Nanobody recognition of a GPP34 protein

The surface covered in this study lies on a Golgi phosphoprotein 3 (GPP34) family protein from Actinomycetes. It consists of short β-strands, the loops that flank them and small parts of nearby helices, and it mixes nonpolar side chains with histidines and charged residues.

Target sequence: MNEYSQRAVPLPGEVVLLLHKRNGSHHLNANPSVTTAAAEIGELALQHRVMAERTKWKRVKLHILDPRPSGVSWTDSLLEHLVTKSGPQGKPLELSSWLSRRTSAFKEHRRRLTGHGLLTRHEHKFLGFIPHDRHVPDNLVRDSLISELRQVLRVERPIDNRLALLIALVHASNLVHAFGFDRTERRMAKSIAKGEHLGGAVEAAIAEAGAAIAAGAAAAGAGGGGGGDGGGDGGGGG

Starting nanobody (VHH) sequence: QVQLQESGGGLVQAGGSLRLSCAASGNSLSNLVMGWYRQAPGKEREFVAAIGTGGYAFYADSVKGRFTISRDNAKNTVYLQMNSLKPEDTAVYYCASVSRRYWGQGTQVTVSS

Predicted complex (target, then binder):
Amino acid sequence: MNEYSQRAVPLPGEVVLLLHKRNGSHHLNANPSVTTAAAEIGELALQHRVMAERTKWKRVKLHILDPRPSGVSWTDSLLEHLVTKSGPQGKPLELSSWLSRRTSAFKEHRRRLTGHGLLTRHEHKFLGFIPHDRHVPDNLVRDSLISELRQVLRVERPIDNRLALLIALVHASNLVHAFGFDRTERRMAKSIAKGEHLGGAVEAAIAEAGAAIAAGAAAAGAGGGGGGDGGGDGGGGG
Amino acid sequence: QVQLQESGGGLVQAGGSLRLSCAASGNSLSNLVMGWYRQAPGKEREFVAAIGTGGYAFYADSVKGRFTISRDNAKNTVYLQMNSLKPEDTAVYYCASVSRRYWGQGTQVTVSS
């Protein structure tokens, strides 16, 4: 088994775990909808299914490289939706626009993690009738992931394609403070999110995807819905 | 509209090299992410490499370290340098826009053992 496959959880699943506090509440300064949608794009980039690139004027374009089904239902559904939005001429998509409109991503991946036992749903009704569920993460997995990120930021563990994207997402979603990363670690996360300090261990296209996704997520958050709790059993929203 | 024409294929012995070219006419490639795909007999067409508008490249795991995609926007051309070729690389190679709306006719690459 290679090291990549030992992480049975895709990038959006890892991000959804990190978006939950140990007690199952959300971090106040993160936009779970935008952040999870950005992680979906990051996972597709890891699989060489899409390419995300910054253009001049700080815009980010998303290109579909390979729309063929992989056999993974959430990935195949996402690719089909992207193909539809690109239209018959295959025009590149504007990433921040896509992220702002991909409002169901957080709830979809939270449901999948709950089904796999990585989140545990605790049903609650606010005022006796308003659903207000909590989803407590598997804290061994969550804390192990945070520890791995910290080790990379301290240059105690080598970085790779996946970790570069995950750090870019953690930086863009403002989770670095919530995890108690110190000033040096936060500066390193910012540099990695810009595509710096990656050496030869990270593909240049992945380094660019990380920087592009971080930029696109920031833009989508500034123009999009709030960092509100995507909790409950209801539909999309932030 | 973009019309794509591949060239540079042929027969080569294992361990050898080939350079494929993909010339475009009609519109500029400069705003397109371009790719190379291949299809071996009896198999589905598969991704080989792609190059972004800024020159960043992706590679399939099976060719990483051996193949290099590049572009020359002034010549409206995309290249695939294929080194350390193996019999498993034998296929028809297609140049395409990543929208998959514009495909070349393909060029045969045959790697003998």

All structures and all gains or losses in binding are computed predictions, unconfirmed by experiment. Residues are numbered sequentially along each chain, not by an antibody scheme. Each trial mutates the best design so far, called the incumbent, and is judged against it.

Trial 1. G54E puts an acidic side chain in the binder's CDR2 loop. Gly54 has no assignable contacts, because the starting design cannot be placed reliably on the target. The mutation is predicted to be harmful. The variant's placement is also uncertain, so no contact explains the loss.

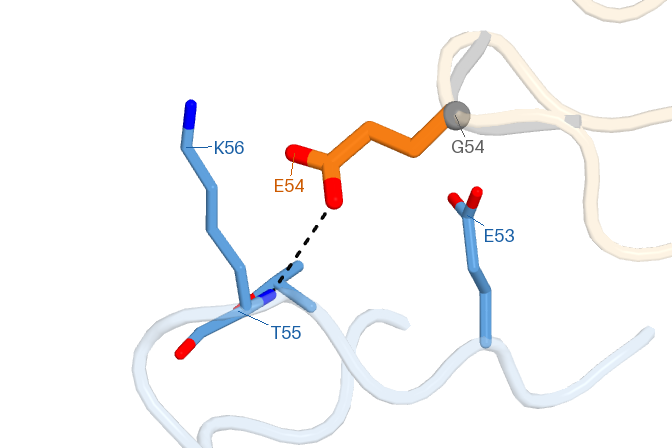
G54E near target Glu53, Thr55 and Lys56, with the old binder laid onto the new pose, the old residue gray, the new one orange and the target's residues blue. Each close-up shows one of several predicted models, with close polar atoms joined by dashes; the description keeps to bonds found in a majority of the models.

Trial 2. V33L in CDR1 accompanies A50M and A57N in CDR2, enlarging three residues whose partners are unknown. Predicted binding is weaker. No dependable pose emerges, and this trial alone cannot apportion the blame.

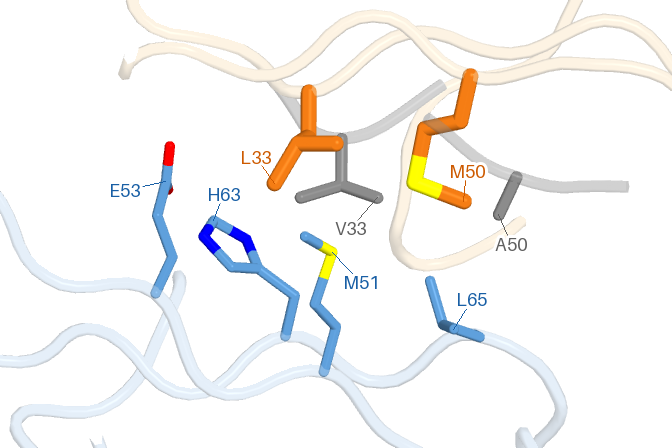
V33L and A50M with target Met51, Glu53, His63 and Leu65.

Trial 3. V33L is made alone, lengthening a valine with no established contacts by one carbon. It is predicted to destabilize the complex. The binding geometry stays unresolved, but leucine is evidently unfavorable even without the CDR2 mutations.

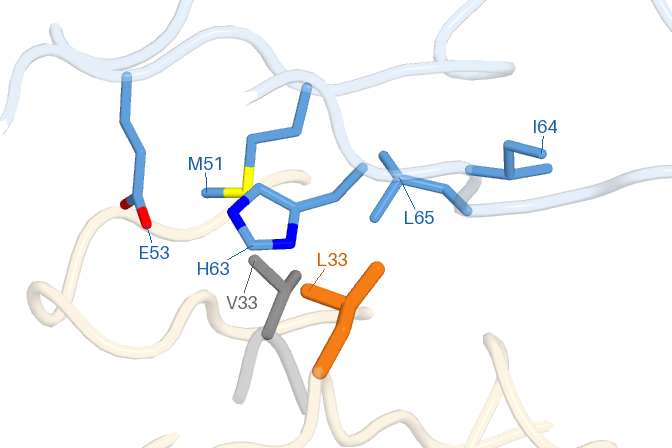
V33L beside target Met51, His63 and Leu65.

Trial 4. V98Y exchanges a CDR3 valine, likewise without known partners, for a large aromatic residue. The prediction is for weaker binding. Tyr98 cannot be located on the target with any certainty, leaving the cause open.

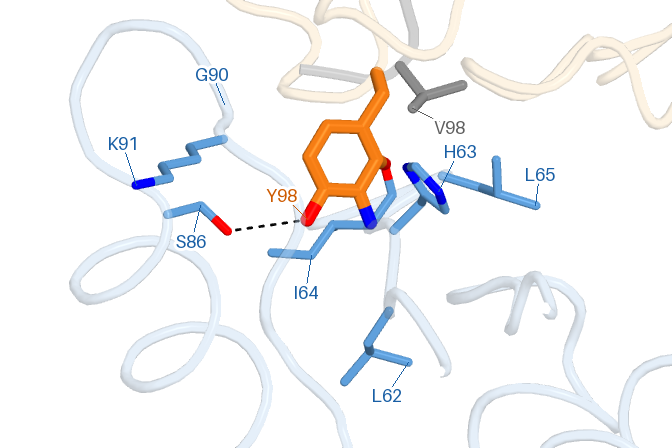
V98Y among target His63, Ile64, Leu65 and Gly90.

Trial 5. V33N replaces the binder's still unplaced Val33 with a polar amide of similar size. The change is predicted to be harmful. There are no trustworthy contacts to inspect, although the leucine and asparagine results together suggest that both valine's shape and its nonpolar character matter.

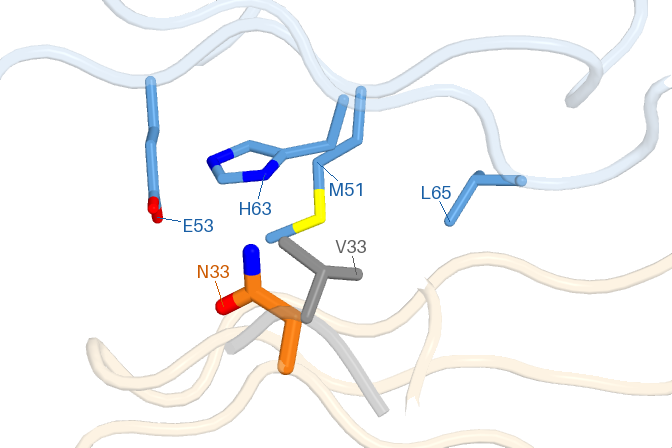
V33N near target Met51, Glu53, His63 and Leu65.

Trial 6. G52A adds a methyl group to a CDR2 glycine that has no defined partner. Predicted binding weakens, and the pose remains undetermined. Glycine allows backbone shapes that alanine disfavors, which is a possible but untested explanation.

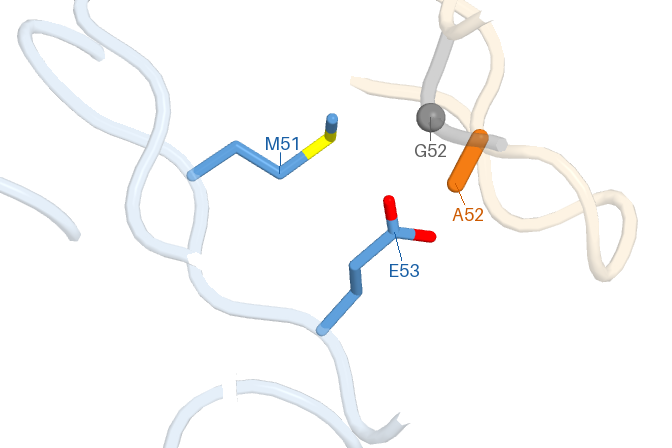
G52A next to target Met51 and Glu53.

Trial 7. V33I, G54Y and Y59S enlarge the CDR1 valine, add one aromatic ring to CDR2 and remove another. None of the old residues has assignable contacts. The combination is predicted to destabilize the complex. It yields no reliable pose, and the individual effects cannot be separated.

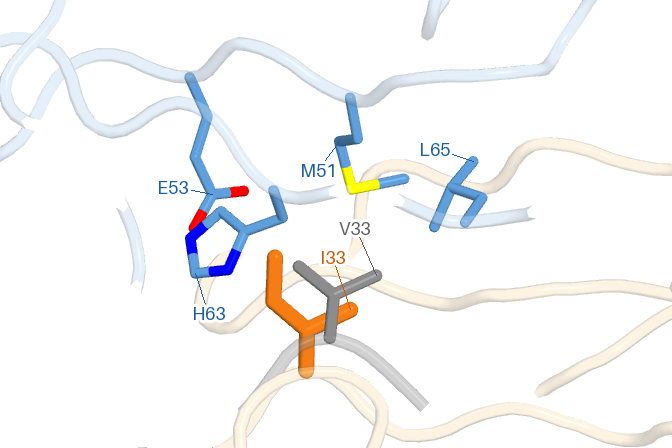
V33I with target Met51, Glu53, His63 and Leu65.

Trial 8. A50M, now alone, puts a long, flexible side chain in place of a CDR2 alanine with no known contacts. Binding is again predicted to be weaker. The model is too uncertain to say why, and the starting design remains the incumbent.

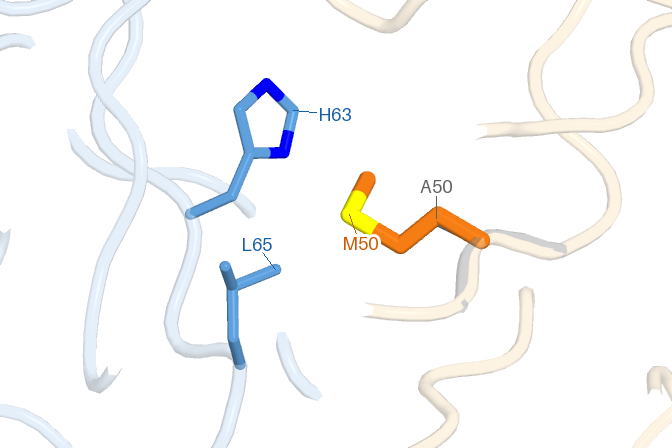
A50M near target His63 and Leu65, with the old binder laid onto the new pose.

Trial 9. G54E, Y56L and Y59I add an acid to CDR2 and turn two tyrosines into aliphatic residues, all at positions without defined partners. The set is predicted to be helpful and is carried forward. The binder now adopts a definite pose. Its Glu54 rests against target Glu53 and hydrogen-bonds to it through the binder's backbone. Leu56 lies against target Met51, Glu53, Gly200 and Ala201, while Ile59 grazes target His48. Leucine may fit this patch better than the bulkier tyrosine. Since G54E alone is unfavorable, the gain probably needs at least one tyrosine replacement, though neither is tested separately.

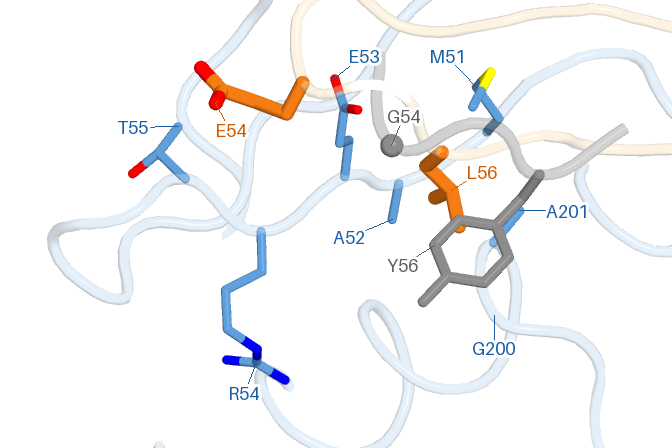
Y56L and G54E with target Met51, Glu53, Thr55, Gly200 and Ala201.

Trial 10. V33L is applied to the new incumbent, in which Val33 sits against target His63. The modelled interface deteriorates sharply, and the mutation is discarded. With Leu33 the binder no longer has a reliable pose. Leucine branches farther from the backbone and may crowd a space suited to valine, consistent with trial 3.

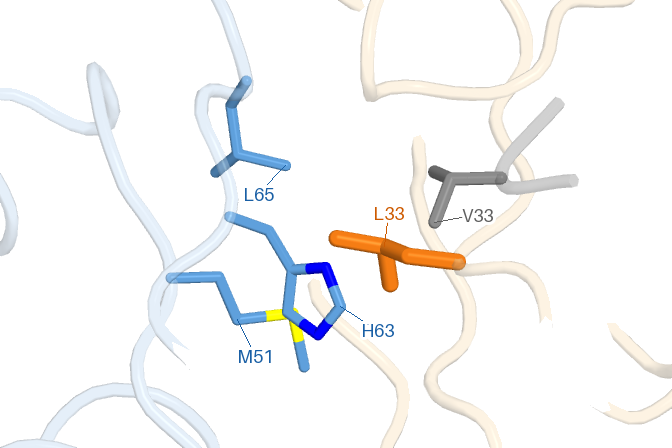
V33L beside target Met51, His63 and Leu65.

Trial 11. F58D substitutes a small carboxylate for a CDR2 phenylalanine that contacts target His48, Met51, Leu65 and Ala201. Predicted binding is much stronger, and this variant becomes the incumbent. Asp58 gives up target Met51, keeps the other partners and adds a hydrogen bond to target His48. Elsewhere, binder Asp61 also hydrogen-bonds to that histidine, binder Val33 reaches target Met51, and binder Arg100 bonds to the backbone of target Ile64. Aspartate offers histidine a polar partner that phenylalanine cannot, and removing the ring may let the surrounding interface settle closer.

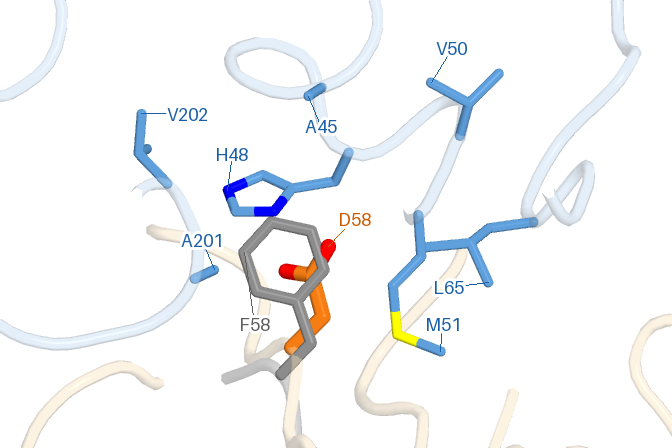
F58D among target His48, Met51, Leu65 and Ala201.

Trial 12. L29I and V33L in CDR1 are combined with S99A in CDR3. Leu29 has no persistent contact, Val33 meets target Met51 and His63, and Ser99 lies on target Gly90. The set is predicted to be very harmful and is dropped. Ile29 still makes no lasting contact, Leu33 keeps target His63 but trades Met51 for Leu65, and Ala99 only brushes target Gln89 and Gly90. Binder Arg100 loses its hold on target Ile64 and Pro67. Earlier trials make V33L the leading suspect, although the others may contribute.

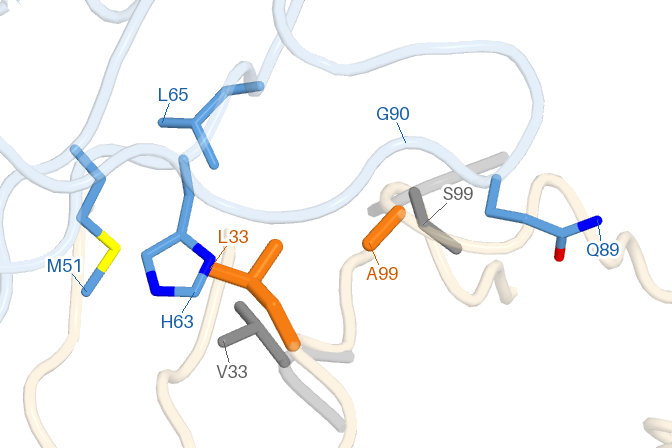
V33L and S99A with target Met51, His63, Leu65, Gln89 and Gly90.

Trial 13. N31D, I59Y and S99A alter one residue in each CDR. Asn31 has no steady partner, Ile59 skims target His48, and Ser99 contacts target Gly90. The mutations are predicted to destabilize the complex, so the incumbent stands. Asp31 finds no steady partner either, Ala99 keeps target Gly90, and the backbone of Tyr59 hydrogen-bonds to target His48. However, binder Arg100 loses its bond to the backbone of target Ile64. A bond gained in one loop apparently need not repay a disturbance in another.

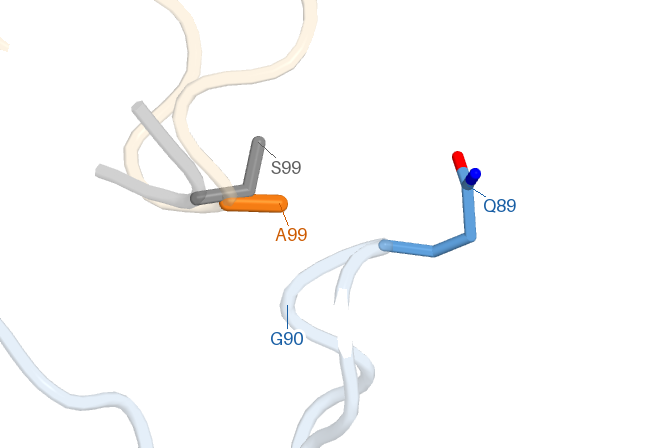
S99A next to target Gln89 and Gly90.

Trial 14. G52N, I59F and S99N enlarge three binder residues. Beforehand, Gly52 lightly touches target Met51 and Glu53, Ile59 grazes target His48, and Ser99 rests on target Gly90. The modelled interface deteriorates, and none is kept. Asn52 now leans on target Glu53, while Phe59 and Asn99 reproduce the old contacts. The losses lie elsewhere: binder Val33 leaves target Met51, binder Phe47 leaves target His48, and the salt bridge from binder Glu44 to target Arg68 breaks. Added bulk may disturb the binder's seating, but no single mutation can be blamed.

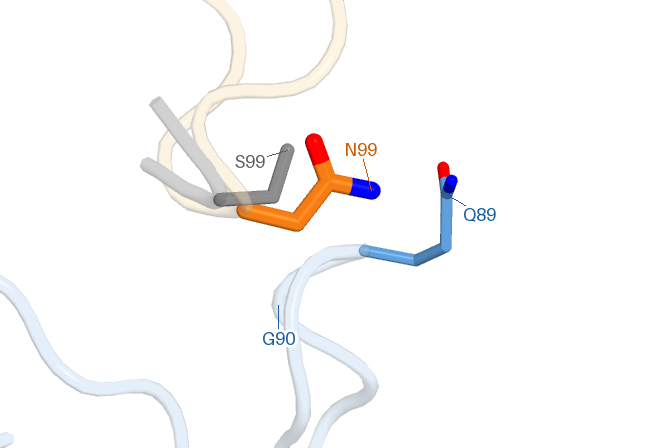
S99N beside target Gln89 and Gly90.

Trial 15. A50L in CDR2 joins S99M and R100N in CDR3. Ala50 just reaches target Leu65, Ser99 contacts target Gly90, and Arg100 lies against target Pro67 while bonding to the backbone of Ile64. Predicted binding is far weaker, and the incumbent is retained. The pose shifts, with Met99 spreading over target Ile64, Pro67 and Gly90, Leu50 brushing target Met51, and Asn100 scarcely reaching target Pro88. Binder Thr53 gains contact with target His63, and binder Glu54 forms a salt bridge with target Lys61. In exchange, binder Val33, Tyr37 and Glu44 lose their links to target Met51, Leu65 and Arg68, respectively. Asparagine is probably too short to replace arginine, though its effect is not isolated.

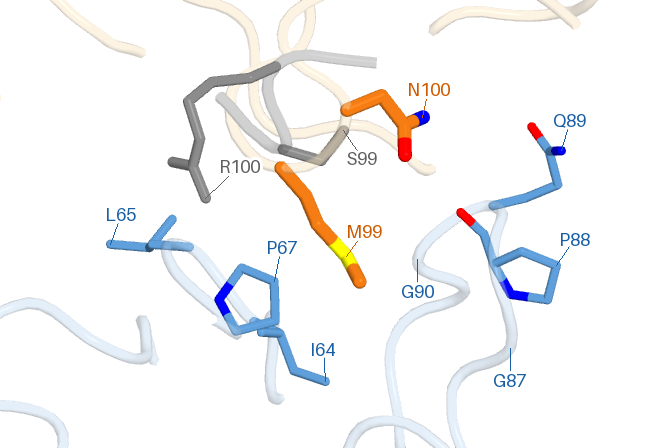
S99M and R100N near target Ile64, Pro67, Pro88 and Gly90, with the old binder laid onto the new pose.

The best design overall comes from trial 11 and carries G54E, Y56L, F58D and Y59I. Its interface is modelled with confidence, and its predicted binding is far stronger than that of the starting nanobody.

Final sequence: QVQLQESGGGLVQAGGSLRLSCAASGNSLSNLVMGWYRQAPGKEREFVAAIGTEGLADIADSVKGRFTISRDNAKNTVYLQMNSLKPEDTAVYYCASVSRRYWGQGTQVTVSS

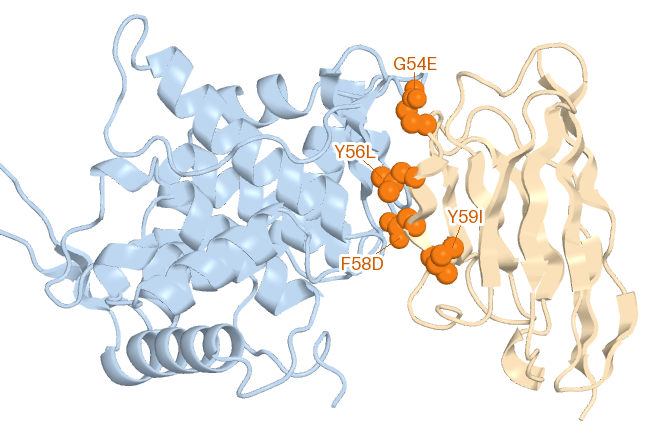
The final complex, with the target pale blue, the binder pale orange and the side chains that differ from the start as orange spheres.

The predictions favor a binder whose CDR2 engages two polar target residues, Glu53 and His48. The backbone of binder residues 53 to 56 and the side chain of Thr53 hydrogen-bond to target Glu53, with aliphatic Leu56 covering target Met51. Binder Asp58 and Asp61 bond to target His48, and the small acid at position 58 is the only improvement traced to a single mutation.

Nonpolar contact comes from binder Val33 on target Met51 and His63, and from binder Phe47 and Val98 on target Leu65. The framework also bonds Tyr37 to the backbone of target Leu65, and Glu44 and the Arg45 backbone to target Arg68. In CDR3, the favored arrangement has a small Ser99 on target Gly90, a long Arg100 reaching the backbone of target Ile64, and Arg101 bonding to target Gln89.

The predictions disfavor replacing binder Val33, especially with leucine. More tentatively, because the evidence comes from combined mutations or uncertain poses, they disfavor larger residues at binder positions 50, 52 and 98, aromatics at 59, and changes to Ser99 or Arg100. They also weigh against new contacts made at the expense of the existing Val33, Glu44 and Arg100 interactions.